Designing a helical minibinder against an ADP-ribosyltransferase

The starting design is a 75-residue minibinder of three helices, set against an ADP-ribosyltransferase, or possibly one domain of it.

Target: MAPRLFHGGVSGLRPGDLISPGHERSHHDGCPWCEARARGEAHQGVDGPSQRPERVYATPNRLYAKHYASLYGRGDLYRVEPVGDLERSTEDTIETWCAPALRVIAAVDRAVLLTPSERRRLLREWGDADRAAGVTAHG

Starting design: MSRRERRRMVRMMLEFVKRNSHRMSLEELYRLKQYVERMLAEARAEGNPELAELLEELLYVVASAWRFKRRRHAR

This is the structural model for those sequences.
Amino acid sequence: MAPRLFHGGVSGLRPGDLISPGHERSHHDGCPWCEARARGEAHQGVDGPSQRPERVYATPNRLYAKHYASLYGRGDLYRVEPVGDLERSTEDTIETWCAPALRVIAAVDRAVLLTPSERRRLLREWGDADRAAGVTAHG
Amino acid sequence: MSRRERRRMVRMMLEFVKRNSHRMSLEELYRLKQYVERMLAEARAEGNPELAELLEELLYVVASAWRFKRRRHAR
């Protein structure tokens, strides 16, 4: 039985929609990310959706996916299935997979932001995962 | 430096990173992350929970920026 995979990303996708590498919908008046980019700034430490040409990311870790949704400025959290071959991400110490594309099964949460408690949990999970992988994240 | 002044400094750092992380290199973000981790450990050890809470927020933003930029350099 394959684990459920989640993707945090741009808002507004519906079941059946495809999430593809390099595809970015930069739209909507009032979008904090678009507004910050117009000022030459990042938003919440991120300078826009990372658009790696060849891959999109999904994770069984719902909190980690929710983190990514929040980075898109109230993005959405989706349950997804891979399209094409899955490959383990080597850049993420929390279990994460890459695929050529993802298909949206359902929007799990919309317009998400992390709470302070969720941020603390993520920091702990990152620290634990980095230590297990041998990354010197704490200094 | 007073506790209020330290909190103000951390808020200034937080706002700077939120807006300007894209101008920082991967190594600069990593060094900042390490620095904030040390400040957080110190705030906890001295019993300064208000400062610790702000440093947790700063660490989250810095760690997010670092991991996001790391993905872009992963080849």
């Amino acid at each position: 039985m394959a684990p459920r995979l989640f993707h945090g990303g741009v808002s507004g996708l519906r079941p059946g929609d495809l999430i593809s590498p390099g595809h970015e919908r930069s739209h909507h008046d009032g979008c904090p990310w678009c507004e910050a980019r117009a000022r030459g700034e990042a938003h919440q430490g991120v300078d826009g959706p990372s658009q790696r040409p060849e891959r999109v990311y999904a994770t069984p870790n719902r909190l980690y996916a929710k983190h990514y949704a929040s980075l898109y400025g109230r993005g959405d959290l989706y349950r997804v299935e891979p399209v094409g071959d899955l490959e383990r991400s080597t850049e993420d110490t929390i279990e994460t997979w890459c695929a050529p594309a993802l298909r949206v099964i359902a929007a799990v949460d919309r317009a998400v932001l992390l709470t302070p408690s969720e941020r603390r949990r993520l920091l702990r999970e990152w620290g634990d995962a980095d230590r297990a992988a041998g990354v010197t994240a704490h200094g | 430096m007073s506790r209020r002044e330290r909190r103000r400094m951390v808020r200034m750092m937080l706002e700077f990173v939120k807006r300007n992380s894209h101008r920082m290199s991967l190594e600069e973000l990593y060094r900042l992350k390490q620095y904030v981790e040390r400040m957080l450990a110190e705030a906890r050890a001295e019993g300064n929970p208000e400062l610790a809470e702000l440093l947790e927020e700063l660490l989250y933003v810095v760690a997010s920026a670092w991991r996001f930029k790391r993905r872009r350099h992963a080849r």

All structures and binding changes here are computed predictions, not experimental observations.

Helix 1 follows the target loop from G40 to D47, largely through hydrogen bonds to its backbone, while helix 2 touches target A137. Helix 3 lays binder L59, Y60 and A63 against a patch containing target L123 and W126. Binder E56, R67, R71 and R72 form salt bridges with target R120, D130, D92 and D47, respectively. Each step is made on, and compared with, the template, meaning the best design so far.

1. R19I/A63M leaves predicted affinity about the same, and neither substitution is kept. Like the arginine, I19 rests against target E41 and hydrogen bonds to target A42 through the backbone, which needs no particular side chain. M63 reaches target L123 as well as W126, but binder Y60 loses its contact with W126, perhaps offsetting the gain.

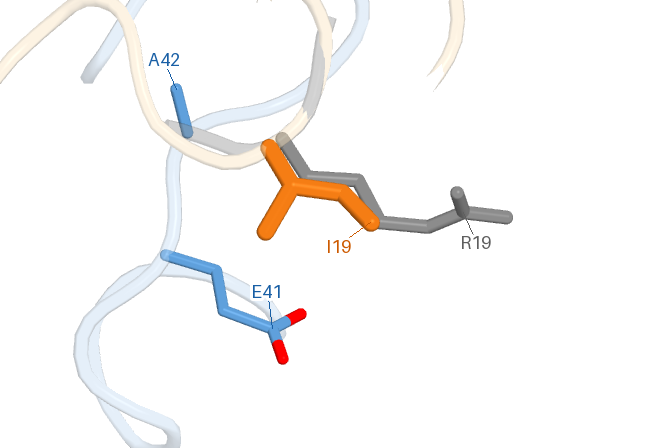
R19I beside target E41 and A42, with the old side chain gray, the new one orange and target residues blue. Here and below, any dashes link polar atoms that lie close in one sampled model; the description keeps to bonds found in a majority of the models.

2. K33L/Y60Q is predicted to destabilize the complex severely and is discarded. K33 has no steady target contact, whereas Y60 hydrogen bonds to target H67 and nestles among L114, R119 and W126. Losing that ring is the likelier cause, though the variant cannot be placed reliably and the substitutions are not separated.

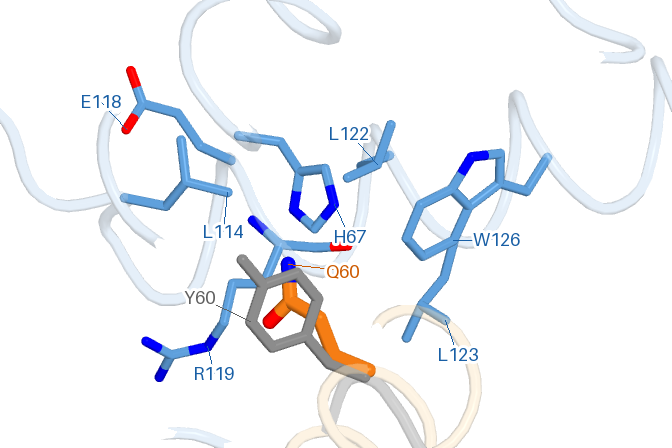
Y60Q overlaid on the template's pose, near target H67, L114, R119 and W126.

3. With K33A/E56K, predicted affinity falls sharply, so the template stands. E56 pairs with target R120, and lysine would replace that attraction with repulsion. This is an inference, since the variant has no dependable pose and binder K33 changes too.

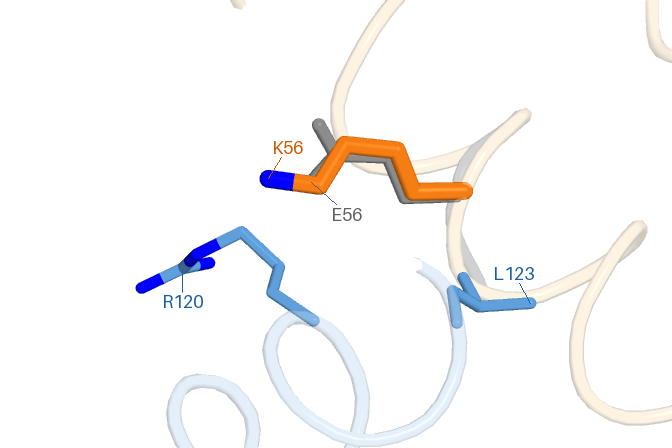
E56K overlaid on the template's pose, beside target R120 and L123.

4. Y30V/A74D is computed to be roughly neutral and is not retained. Binder position 30 trades target A137 for H138, position 74 stays free of steady contact, and binder F68 loses target G48. The tyrosine's contact appears replaceable.

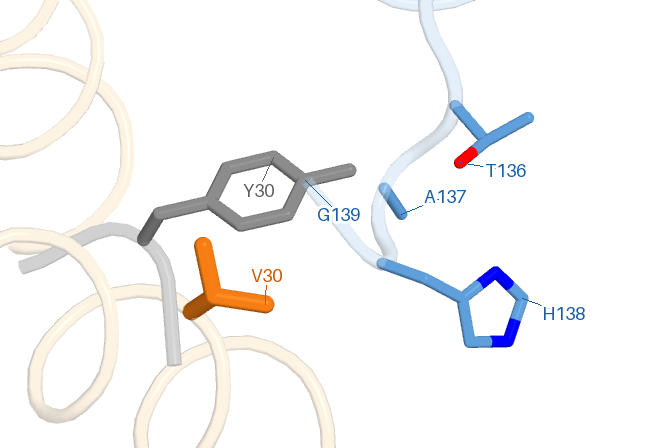
Y30V beside target T136 through G139.

5. R19P is predicted to bind about as well as the template, which stays. Even proline preserves the packing on target E41 and the backbone bond to A42, again suggesting that the main chain matters most here. Elsewhere, binder R71 gains a salt bridge to target E91, and binder Y60 loses target W126.

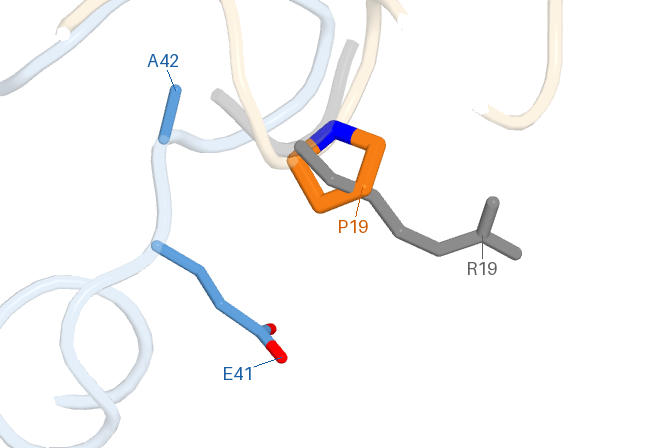
R19P next to target E41 and A42.

6. H22W/S64E is predicted to diminish binding greatly and is dropped. H22 hydrogen bonds to the backbone of target G40 and fits against E41, A42 and D47, while S64 only grazes target H67 and W126. Tryptophan may crowd the loop, or glutamate may bury a charge, but no trustworthy pose emerges to settle it.

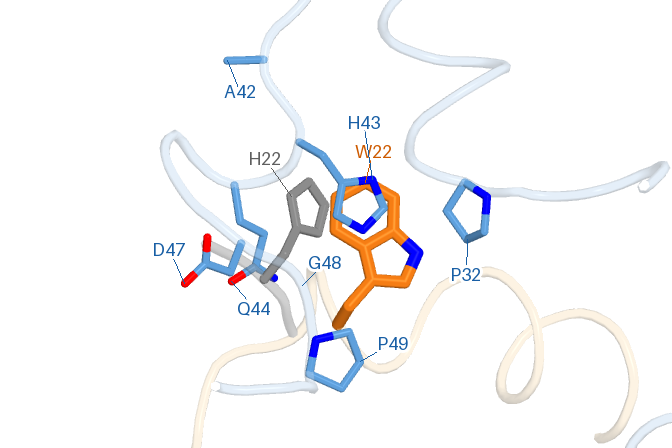
H22W with target residues including A42, H43, Q44 and D47.

7. Q34S/R71Y hardly moves predicted affinity and is not kept. Position 34 makes no steady contact either way. Binder position 71 gives up its salt bridge to target D92 and hydrogen bond to target Y68, but the tyrosine lies against target E91 and T93 and hydrogen bonds to D130, which may compensate.

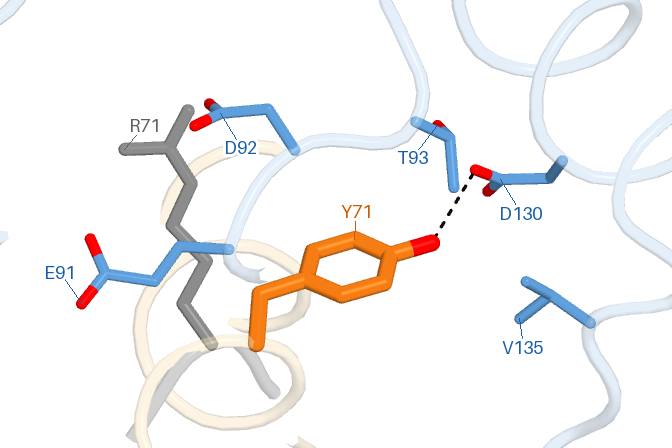
R71Y near target E91, D92, T93 and D130, with the old binder overlaid on the new pose.

8. E37L/Y60W is computed to be highly unfavorable and is rejected. E37 has no steady target partner, so suspicion falls on Y60. Tryptophan is aromatic too, but it is larger and lacks the hydroxyl suited to target H67. The variant's placement is too uncertain to confirm this.

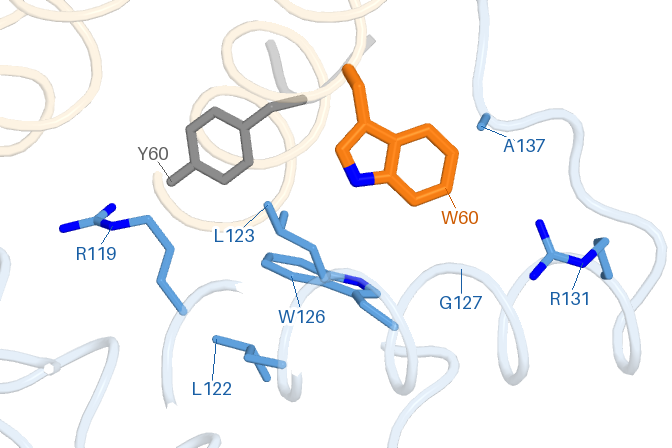
Y60W with target residues including R119, L122, L123 and W126.

9. S21M/R75L brings no real change in predicted binding, and the template remains. L75 removes a positive charge near target R52 and touches target Q51 and E91. However, M21 loses the serine's hydrogen bond to target G45, the pose shifts, and helix 1 loses backbone bonds to target A42 and G45. The gains and losses plausibly cancel.

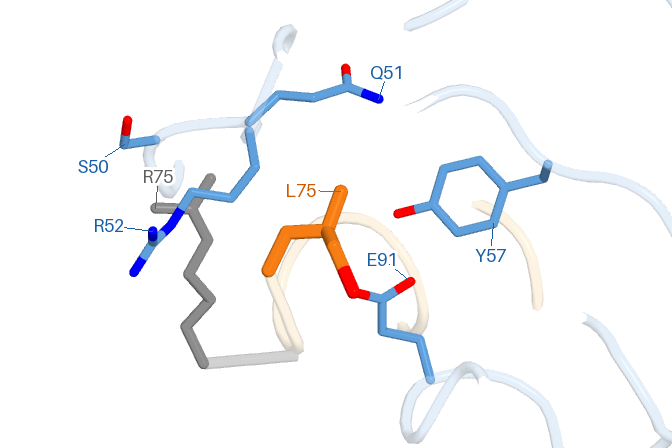
R75L near target Q51, R52 and E91, with the old binder overlaid on the new pose.

10. S21G/H73E is predicted to stabilize the complex and becomes the template. G21 gives up the hydrogen bond to target G45 and only brushes the loop, while position 73 has no steady contact before or after. The contacts do not explain the gain, and neither substitution can be credited alone.

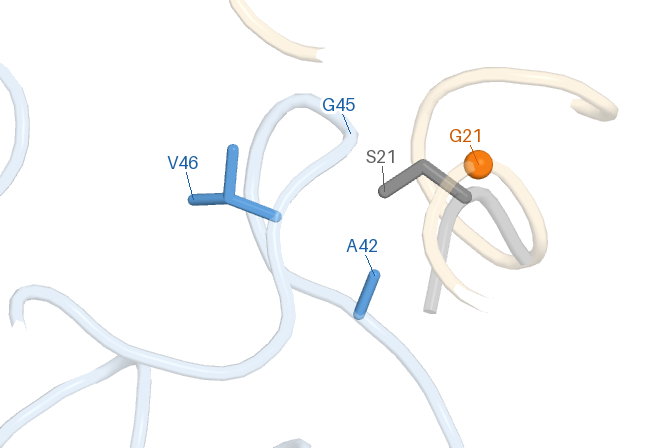
S21G beside target A42, G45 and V46.

11. Predicted affinity rises with Y30W/F68A, and both are carried forward. W30 spreads across target V135, T136 and A137, where tyrosine reaches only A137. A68 keeps target V46 but sheds the phenylalanine's contacts with G48, P49 and S50, and binder R70 gains a hydrogen bond to the backbone of target E91. Broader packing, less crowding at the loop, or both could be responsible.

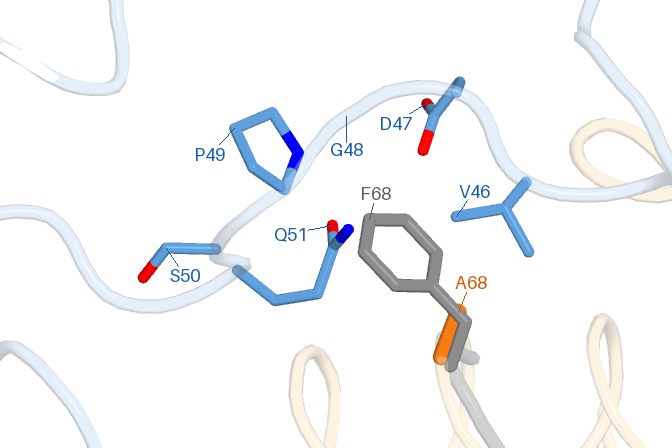
F68A beside the target loop from V46 to Q51.

12. Q34A/R44G is predicted to boost binding and joins the template. Both positions lie on helix 2 without steady target contacts, before or after. Binder R70 and R71 newly touch target G139 and S50, respectively, so the effect may be indirect, but its cause is unclear.

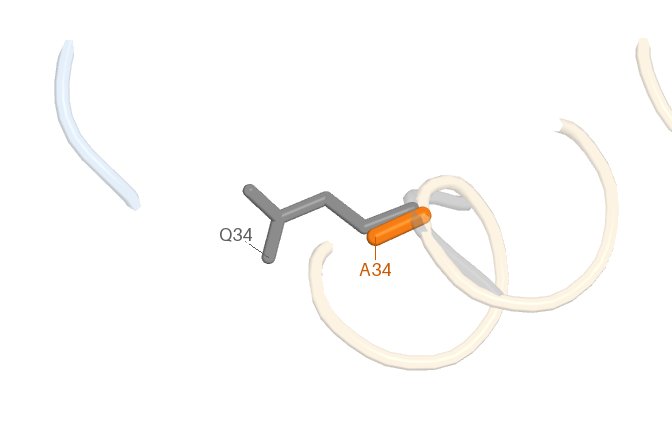
Q34A, with no target residue near enough to draw.

13. E15R/W30Y is predicted to bind worse and is set aside. Position 15 has no steady contact in either form, while the restored tyrosine touches target T136 instead of V135 and A137. Binder R70 and R71 also lose some packing. This fits a preference for tryptophan at 30, although the charge reversal at 15 could contribute.

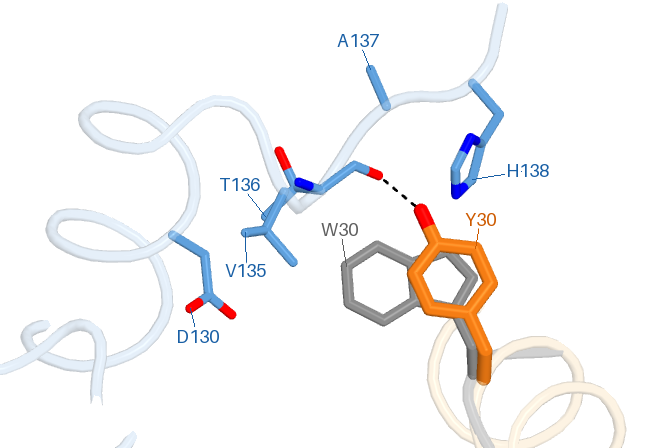
W30Y near target V135, T136 and A137.

14. G21N/E27R lowers predicted affinity steeply and is not kept. N21 only skims target V46 and D47, and R27 loses the glutamate's faint contact with target A137 and H138. Binder K18 loses its hold on target Q44 and G45, and binder R19 its packing on target E41. As with methionine in step 9, a larger residue at 21 may displace helix 1, here without compensation.

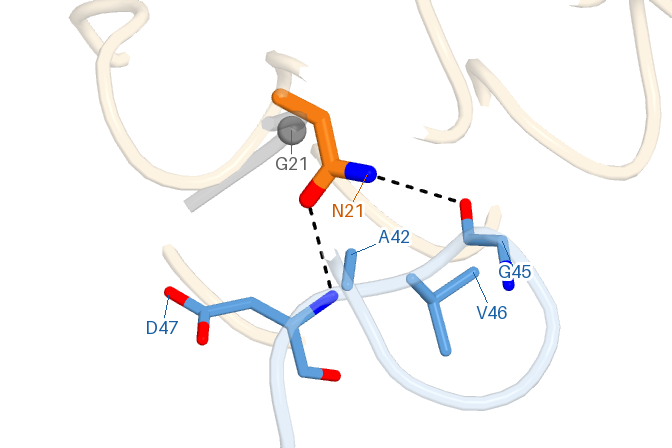
G21N beside target A42, G45, V46 and D47.

15. R67F/R71M is predicted to destabilize the complex greatly, leaving the template in place. R67 lies on target W126 and pairs with D130, while R71 contacts target Y57 and Y68, among others, and pairs with D92. The nonpolar replacements can form neither salt bridge, a plausible explanation, although no reliable pose is found.

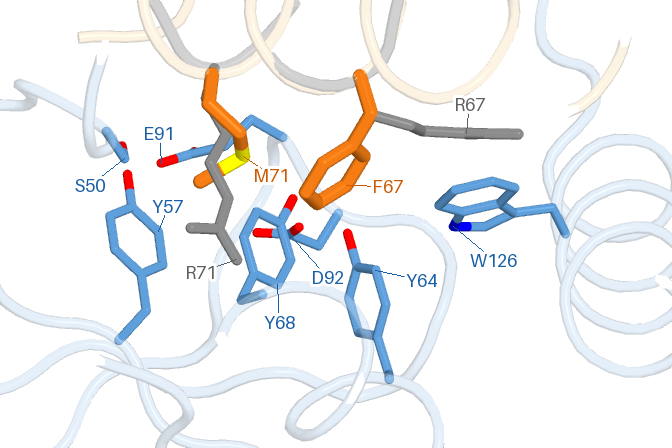
R67F/R71M overlaid on the template's pose, near target Y57, Y68, D92 and W126.

16. R19K/R67L is computed to be strongly unfavorable and is dropped. K19 preserves the old contacts at a position that has tolerated other residues. L67 still touches target W126 but cannot pair with D130, and binder W66, R70 and R71 lose some packing. The missing salt bridge is the likeliest cause.

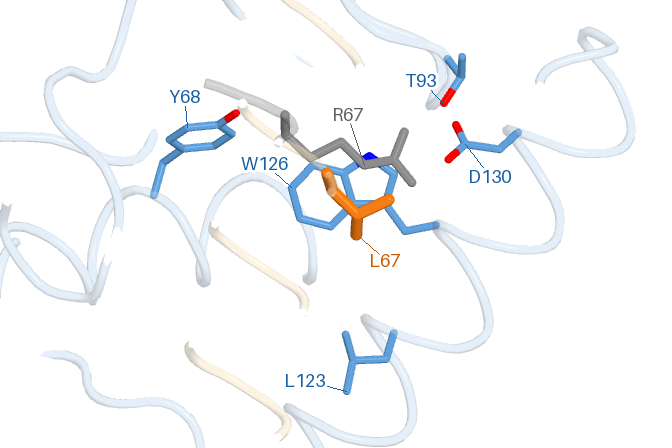
R67L near target L123, W126 and D130.

17. W66I is predicted to bind better and becomes the template. Isoleucine gives up the tryptophan's contact with target V135 and makes no steady one of its own, but binder Y60 now packs against target W126. Removing bulk may let helix 3 settle more closely there, outweighing contacts lost by binder R70 and R71.

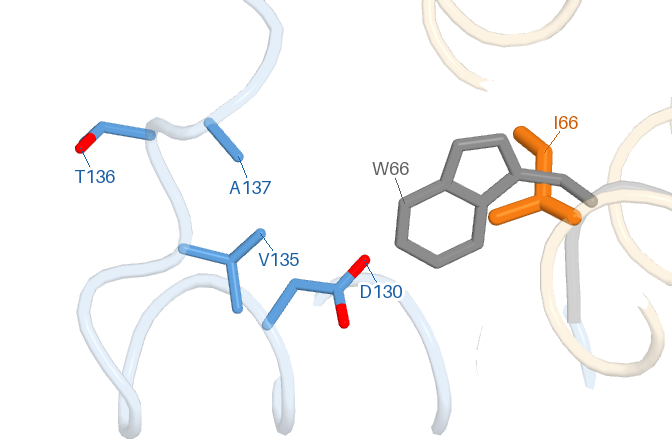
W66I near target D130, V135, T136 and A137.

18. R67V/R72L is predicted to diminish binding and is rejected. V67 retains target W126 without the salt bridge to D130, and L72 loses the bridge to target D47 with nothing in return. Nonpolar residues seem poor partners for these acidic sites, though the cost cannot be divided between them.

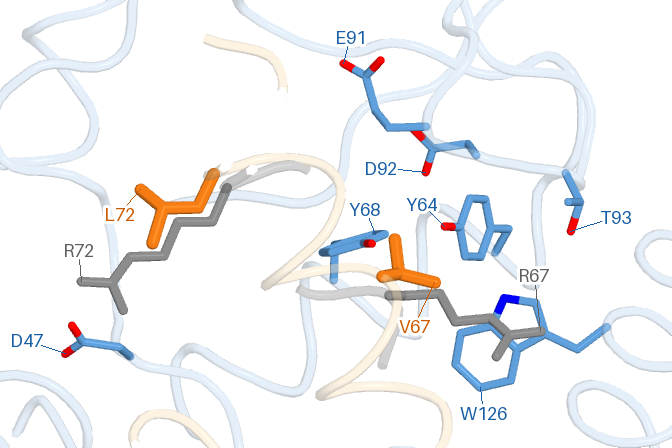
R67V/R72L with target residues including D47, D92 and W126.

19. With R71K, predicted affinity falls sharply, so arginine stays. Lysine keeps the salt bridge to target D92 and contact with E91, and hydrogen bonds to target Y68, but no longer packs against target Y57 or Y68. Binder R70 also switches from target E91 to D130. Since tyrosine is tolerated in step 7, on an earlier template, a broad, flat polar group may matter more than charge.

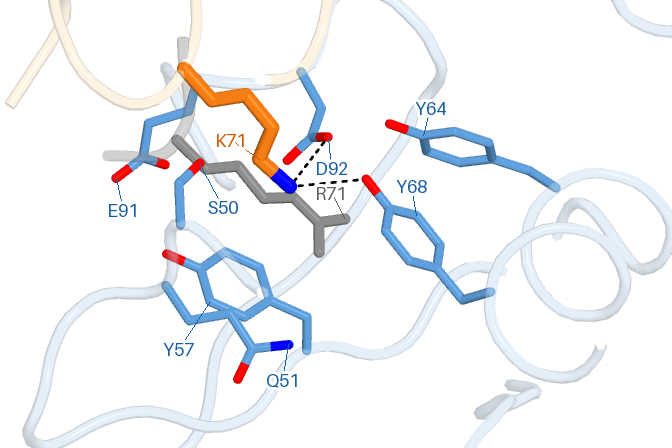
R71K among target Y57, Y68, E91 and D92.

The best design is the template from step 17, carrying S21G/Y30W/Q34A/R44G/W66I/F68A/H73E. It is predicted to bind far better than the start, with a confidently modelled interface.

Final design: MSRRERRRMVRMMLEFVKRNGHRMSLEELWRLKAYVERMLAEAGAEGNPELAELLEELLYVVASAIRAKRRREAR

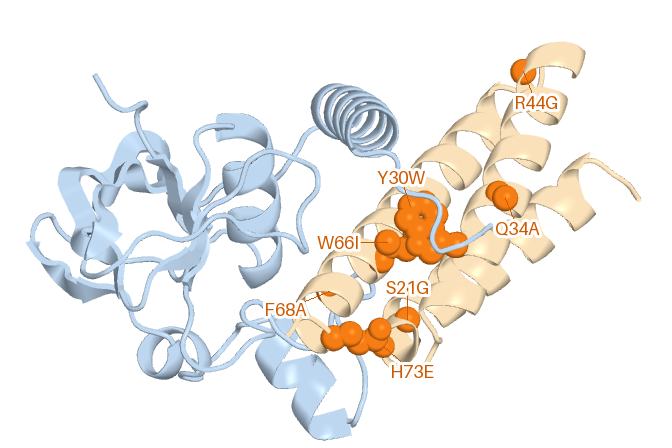
The final complex, with the target pale blue, the binder pale orange and side chains that differ from the start as orange spheres.

Against this target, the predictions favor an interface carried by helix 3. They point to tyrosine at 60 against target H67 and W126, an acid at 56 facing target R120, and arginine at 67 spanning target W126 and D130. Position 71 suits arginine, with tyrosine apparently tolerated, and arginine at 72 probably helps through target D47. Helix 1 holds the target loop through backbone bonds and binder H22, with position 19 permissive and 21 seemingly best kept small.

Around these anchors, the predictions favor isoleucine over tryptophan at 66, and tryptophan at 30 together with alanine at 68. They argue directly against lysine at 71. On the less certain evidence of paired substitutions, they also argue against replacing Y60, reversing the charge at 56, making 67 nonpolar, or combining bulk at 22 with an acid at 64.